# Side-chain replacements in a nanobody against Imm1

The target was the immunity protein Imm1 from Burkholderiaceae: MIEALKMQYFGGACEMHARQELEAALAQWSGVANDYWLSHGNAKFPALAVMANGPLATAHYFPDARHPGFISIGNVNGLDPEGTSTFFLTDTETTDVANYRVIPIEVAWEAAREFAECSRRPNCIEWIEL

The starting nanobody, numbered sequentially along its chain, was: QVQLVETGGGLVQAGGSLRLSCAASGNTSGIDILGWYRQAPGKQRELVAAITFIGFPVYADSVQGRFTISRDNAKNAVYLQMNSLTPEDTAVYFCNALRVSRTGYAGSSYYWGQGTQVTVSS

Co-folded model of the target and the binder:
Amino acid sequence: MIEALKMQYFGGACEMHARQELEAALAQWSGVANDYWLSHGNAKFPALAVMANGPLATAHYFPDARHPGFISIGNVNGLDPEGTSTFFLTDTETTDVANYRVIPIEVAWEAAREFAECSRRPNCIEWIEL
Amino acid sequence: QVQLVETGGGLVQAGGSLRLSCAASGNTSGIDILGWYRQAPGKQRELVAAITFIGFPVYADSVQGRFTISRDNAKNAVYLQMNSLTPEDTAVYFCNALRVSRTGYAGSSYYWGQGTQVTVSS
Repeated sequence: MIEALKMQYFGGACEMHARQELEAALAQWSGVANDYWLSHGNAKFPALAVMANGPLATAHYFPDARHPGFISIGNVNGLDPEGTSTFFLTDTETTDVANYRVIPIEVAWEAAREFAECSRRPNCIEWIEL
Repeated sequence: QVQLVETGGGLVQAGGSLRLSCAASGNTSGIDILGWYRQAPGKQRELVAAITFIGFPVYADSVQGRFTISRDNAKNAVYLQMNSLTPEDTAVYFCNALRVSRTGYAGSSYYWGQGTQVTVSS
């Protein structure tokens, strides 16, 4: 990682300076619903947001404060493409996300690893620009 | 179908404040962006502010720092707090909802409210 990676989540935040710290943080998180916001150094952007709920995630990439972002596109086996899945905006507030925007959590973490190495929009996810 | 109803418009003195509200009803699942546009007489409709379903706001340069957009997903509502108003803010303000299709903006659904008048006197 070129700069410290900052991660914000429900009830806390952490700062990581090495790949090993990132892997430990990802391994510690056992599928409890959360909303992870990642950025580098003291900058708020670019940012990668991962909304997680068990084995499911949806991801957003924000290149700067003036762009409404990019949102993930996926096709998770076993989800109805015309349906929705629930994610959390806060520890008590939920939102429904269209299933064609939902990805496996493992793909979201791969995007987090890619983002940790450089601030570009991760290539492992198919994105649609908002 | 999504129906949008704006409230909170009116007459206000320059330097004053107004708060607009927009309630969405109908098939509101999967709305990606809620926003406010405005149209002054003789001008084209322009974006004022937009907010994504995760709460990420975007503002036009002319209102940055003076206006604040927020949304309540449980109520399917979006709000625009307008401070430090000037006569140049006088316009009909329209609520807008956007559902982006799987294939992008082609096939996306746009929904508009009827509008609410905001008049800022000098």

All structures and outcomes here are model predictions, and none has been checked by experiment.

1. Grafting F56L onto the starting design loosened its predicted grip on the target. In the binder's CDR2, F56 had rested against target F45, F62, A65 and P68. With leucine there, the model could no longer place the binder with confidence. Leucine is hydrophobic but smaller and not flat, so this partly aromatic patch probably needed the broad face of a ring.

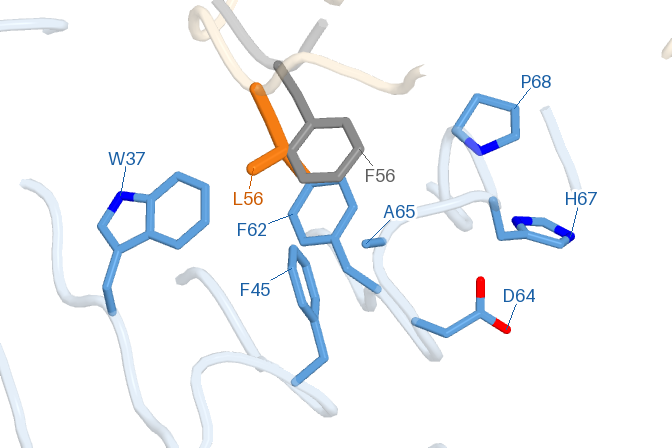
F56L beside target F45, F62, A65 and P68, with the old side chain in gray, the new one in orange and target residues in blue. Only one of the repeated predictions is pictured each time, with dashes for its possible hydrogen bonds; a bond that most other predictions lack is treated as absent in the text.

2. With P57A, the predicted affinity stayed about where it was. This CDR2 proline had only grazed target A65, and alanine made no lasting contact. Neither the proline's rigidity nor its light touch seemed to matter much, and the starting design remained the current lead.

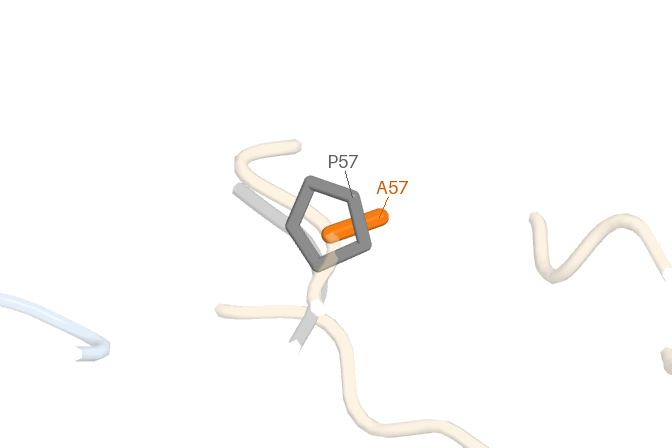
P57A, with no target residue near enough to be drawn.

3. The modelled consequence of V58N for complex formation was a loss. V58, in CDR2, had lain against R66 and P68 in a target loop, whereas the asparagine variant had no reliable docked position. A polar amide was presumably a poor partner for the proline ring and the hydrocarbon stem of the arginine.

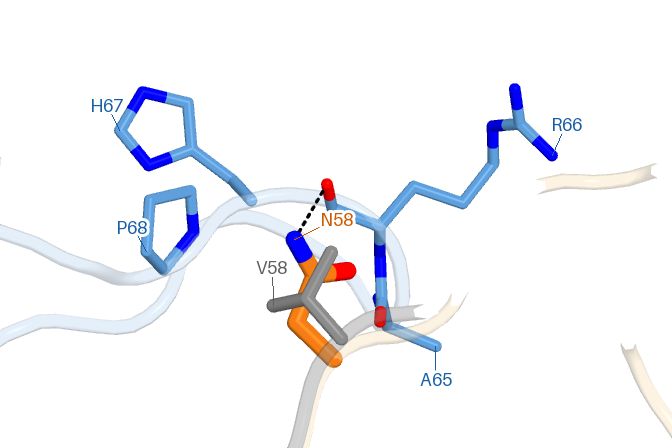
V58N alongside target A65, R66, H67 and P68.

4. With V100W, the binder was expected to hold the target less avidly. In CDR3, V100 had made backbone hydrogen bonds to target Y100 and R101, both in a helix, while its side chain met target I128 and L130. The tryptophan variant could not be docked confidently, perhaps because its double ring was too bulky for that space.

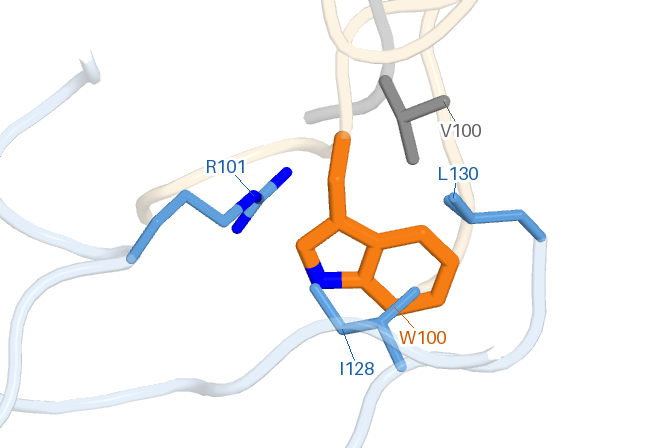
V100W near target R101, I128 and L130.

5. Against the target, F53I/F56I made for a worse binder in the prediction. Binder F53 had covered H60, I71, T95 and V97 on the target's strands, and F56 had occupied the patch around target F45 and F62. Without the two CDR2 rings, no dependable complex emerged. The damage could not be divided between the replacements, although it echoed the result with F56L.

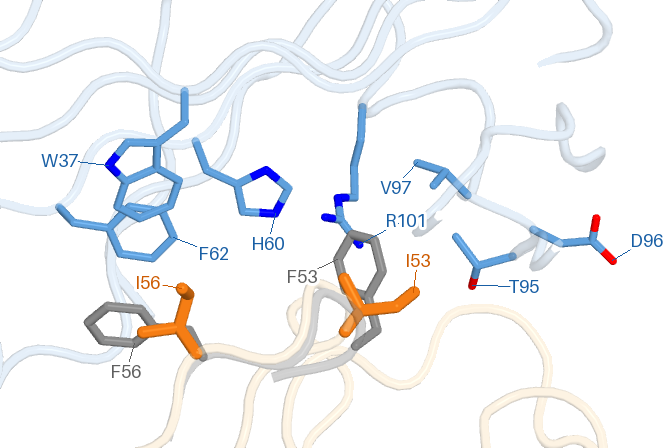
F53I/F56I with target W37, H60, F62, T95 and V97.

6. Per the model, V100I enhanced recognition of the target, and this candidate became the current lead. Isoleucine kept the backbone hydrogen bonds to target Y100 and R101 and the packing against I128 and L130. Its extra carbon may have filled that hydrophobic space more snugly while preserving valine's branched shape. The contacts alone did not explain the gain, since binder D32 and Y105 both lost their hold on target L130 in this model.

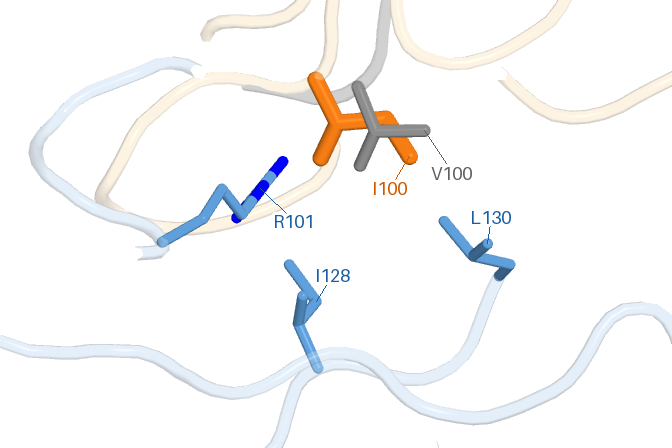
V100I next to target R101, I128 and L130.

7. Grafting I100F onto the current lead weakened its computed grip. Phenylalanine kept the same target partners as isoleucine, while elsewhere binder F56 lost contact with target A65. Taken with the valine and tryptophan results, this suggested that binder position 100 suited a branched aliphatic side chain better than a ring. Touching the same residues did not guarantee an equally good fit.

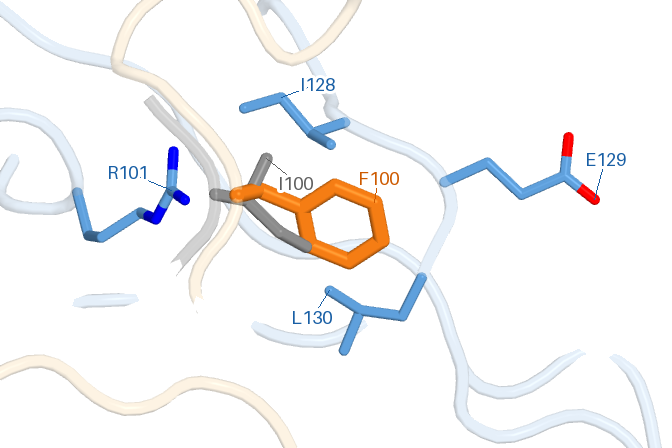
I100F amid target R101, I128, E129 and L130.

8. With S101R, the predicted affinity fell. The CDR3 serine had only brushed target Y100 and R101, and the arginine did no more than brush target R101 and I128. Such faint contacts gave no clear explanation, though bringing a positive charge near the target's own R101 may have been unfavorable.

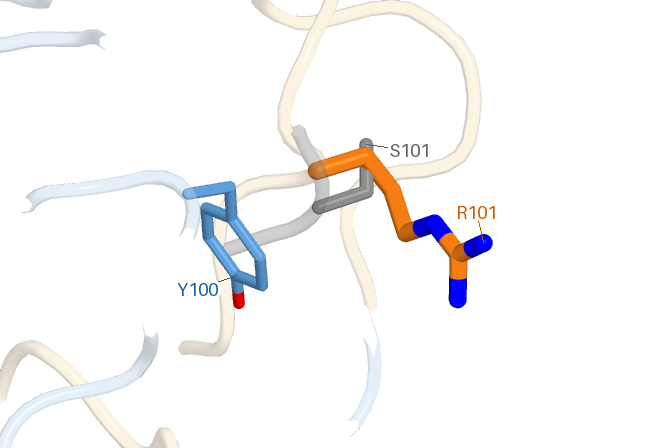
S101R in the vicinity of target Y100.

9. For complex formation, G55R brought a predicted gain, and it joined V100I in the current lead. Glycine at this CDR2 position had made no stable contact, whereas arginine formed a salt bridge with E93 in a target loop. The likely benefit was that an unused position now supplied a complementary charge while its hydrophobic neighbors stayed in place.

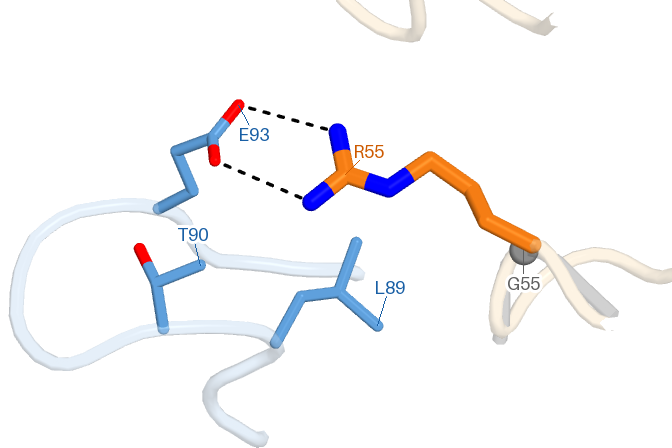
G55R with target L89, T90 and E93.

10. With D32Q/Y105V, the model indicated that the binder would bind less avidly. In CDR1, D32 gave up its salt bridge with target R101, and glutamine instead lay against target I71, R101 and L130. In CDR3, Y105 had been hydrogen-bonded to the backbone of target L130 in the current lead's model, a bond that valine's side chain could not make. Binder I33 gained contact with target P68, but F53 lost target I71 and I100 lost its backbone bond to target R101. The new packing apparently did not repay these losses, though neither replacement was tested alone.

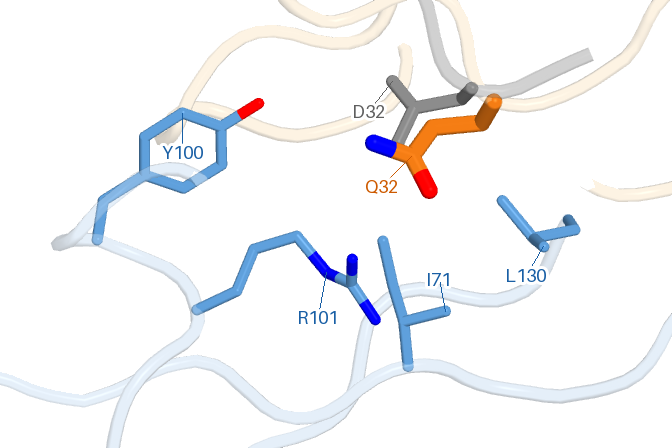
D32Q among target I71, Y100, R101 and L130.

11. F53N made for a far worse predicted binder against this target. Phenylalanine had sat firmly on target I71, T95 and V97, while asparagine only skimmed that area. Binder R102 also lost a salt bridge with target E82, gaining a hydrogen bond to the backbone of target G74. As a single replacement, this candidate isolated the importance of F53, whose large nonpolar ring probably covered the strand surface as a small amide could not.

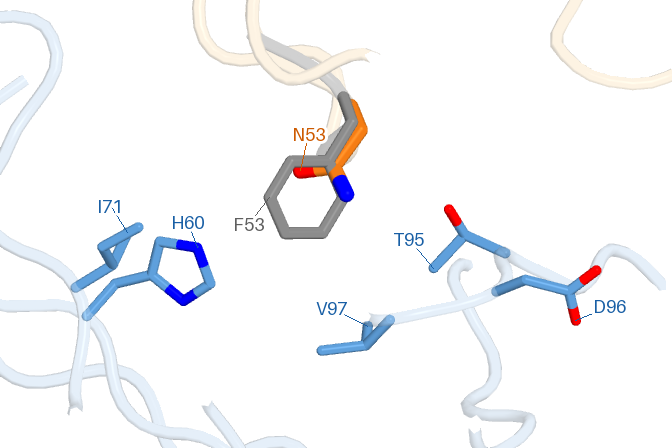
F53N facing target H60, I71, T95, D96 and V97.

12. According to the model, D32Y/F53M greatly impaired recognition. Tyrosine hydrogen-bonded to target H60 and packed against H60, I71, R101 and L130, but the salt bridge to target R101 was gone, as was binder I100's backbone bond to that residue. Methionine retained only target V97 from the ring's partners. Either replacement could have been responsible, and the tyrosine's many new contacts did not rescue the pair.

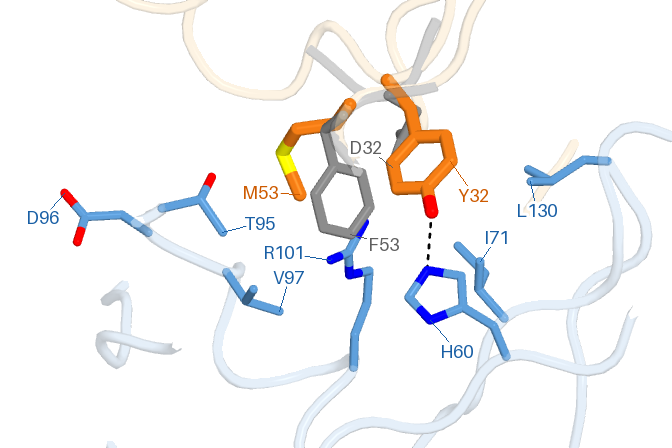
D32Y/F53M with target H60, I71, T95, V97, R101 and L130.

13. Grafting I54W/R55V onto the current lead sharply loosened its predicted grip. In CDR2, I54 had nestled among target W37, M51, H60, F62 and L89. Tryptophan kept M51 and H60 but otherwise shifted to target A49, V50, T58 and A59. Valine touched target L89 and gave up the salt bridge with E93. Binder T52 also moved from target P68 to H60, and R102 lost its bridge to target E82. An oversized ring may have unseated the loop, but its effect could not be separated from that of the lost charge.

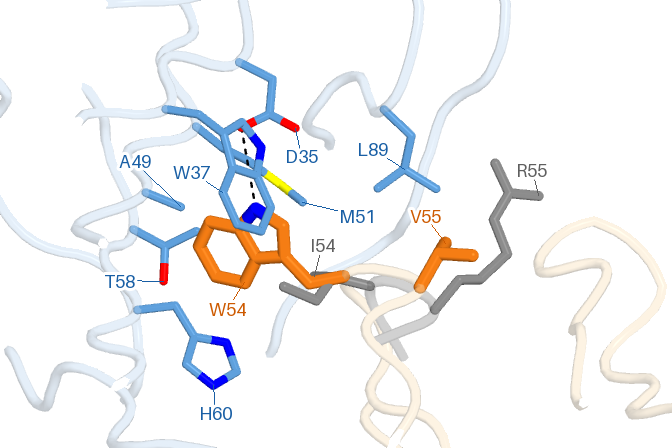
I54W/R55V with target W37, A49, M51, T58, H60 and L89.

14. With V58I/Y105R, the computed affinity rose, and both replacements entered the current lead. Like valine, isoleucine lay against target R66, H67 and P68, and arginine preserved tyrosine's hydrogen bond to the backbone of target L130. Binder I33 gained contact with target P68, while I100 lost its backbone bond to target Y100. A fuller hydrophobic fit at binder position 58 was plausible, as was a benefit from positive charge near the end of the target chain. The contacts changed too little to decide, and neither replacement could be credited alone.

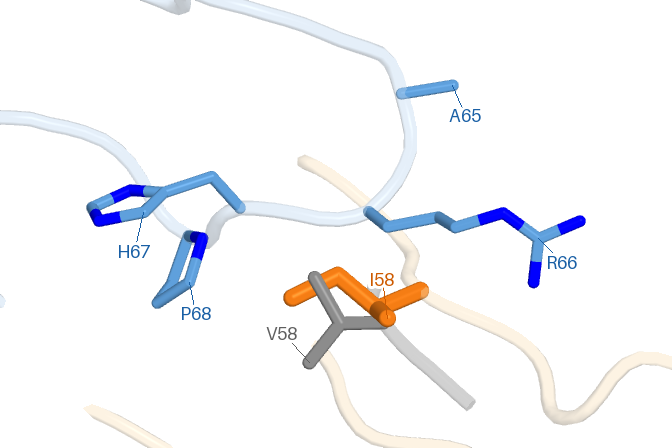
V58I against target A65, R66, H67 and P68.

15. The predicted effect of F53G/T103D on complex formation was a loss. Glycine abandoned the ring's packing on target H60, I71, T95 and V97, making only glancing contact with L89 and T95. In CDR3, T103 had grazed target I128, and aspartate found no regular partner. Binder D32 picked up target L130 and I54 picked up target W37, without making up the difference. Given F53N, the missing ring was the likelier cause, though the aspartate's share was unknown.

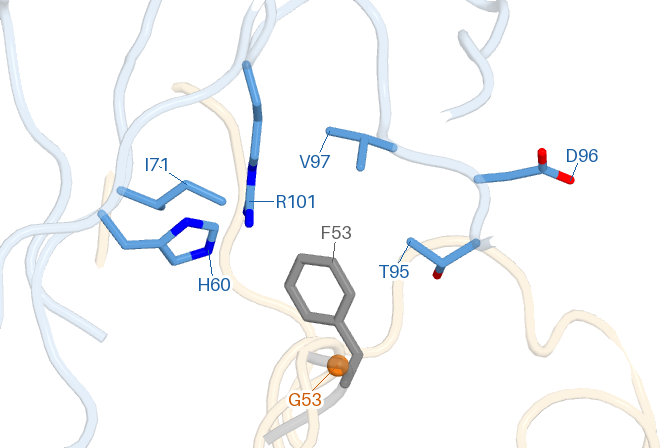
F53G opposite target H60, I71, T95 and V97.

16. With S101G, the binder was expected to bind about as avidly as before, and the current lead was kept. Serine and glycine both made only marginal contact with target Y100 and I128. Together with S101R, this suggested that the serine side chain contributed little, although a large, positively charged substitute could still do harm.

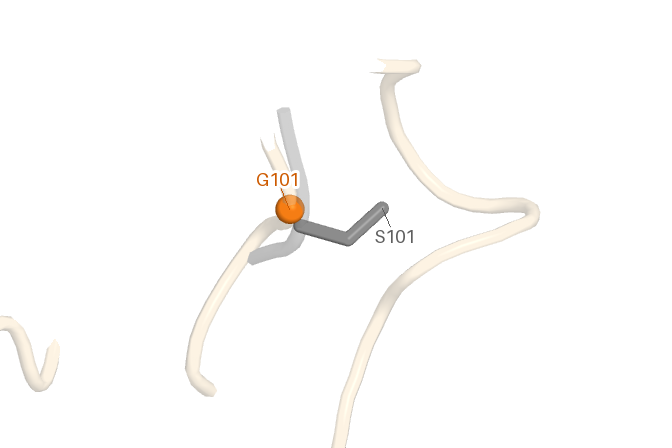
S101G, with no target residue close enough to appear.

The best design overall carried G55R/V58I/V100I/Y105R. It was predicted to bind far better than the starting nanobody, and its interface was modelled with confidence.

Its sequence was: QVQLVETGGGLVQAGGSLRLSCAASGNTSGIDILGWYRQAPGKQRELVAAITFIRFPIYADSVQGRFTISRDNAKNAVYLQMNSLTPEDTAVYFCNALRISRTGRAGSSYYWGQGTQVTVSS

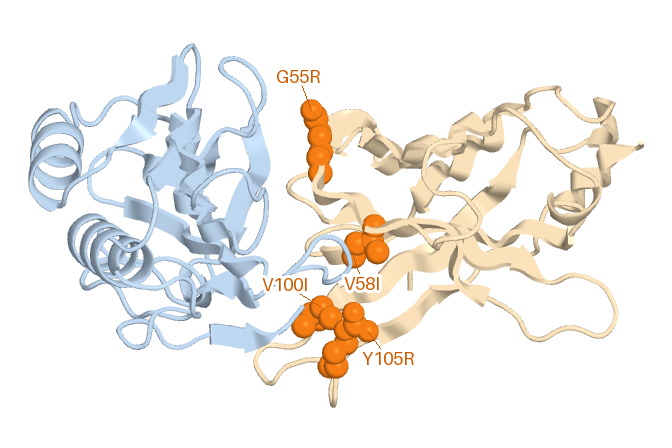
The whole final complex, with the target in pale blue, the binder in pale orange and the side chains that differ from the start as orange spheres.

The predictions favored a binder built around a hydrophobic CDR2. Its core was F53 on target H60, I71, T95 and V97, I54 on target M51, H60, F62 and L89, and F56 on target F45, F62, A65 and P68. Positions 53 and 56 did best with their aromatic rings, while the case for isoleucine at 54 rested on one paired replacement. Branched aliphatic side chains suited binder position 58, against target R66, H67 and P68, and position 100, where isoleucine against target L130 did best.

Around that core, the models favored complementary charges: binder R55 with target E93, D32 with target R101, D61 in the framework with target R66, and R102 with target E82. Only the first of these was tested by a single replacement. Binder position 105 appeared to suit a long hydrogen-bond donor that could reach the backbone of target L130, while positions 57 and 101 tolerated small substitutes.

The predictions argued against removing either CDR2 phenylalanine, or placing a polar amide at binder position 58, an aromatic ring at 100 or an arginine at 101. Candidates that traded the salt bridge at binder position 32 or 55 for more packing also fared worse, though each carried a second replacement.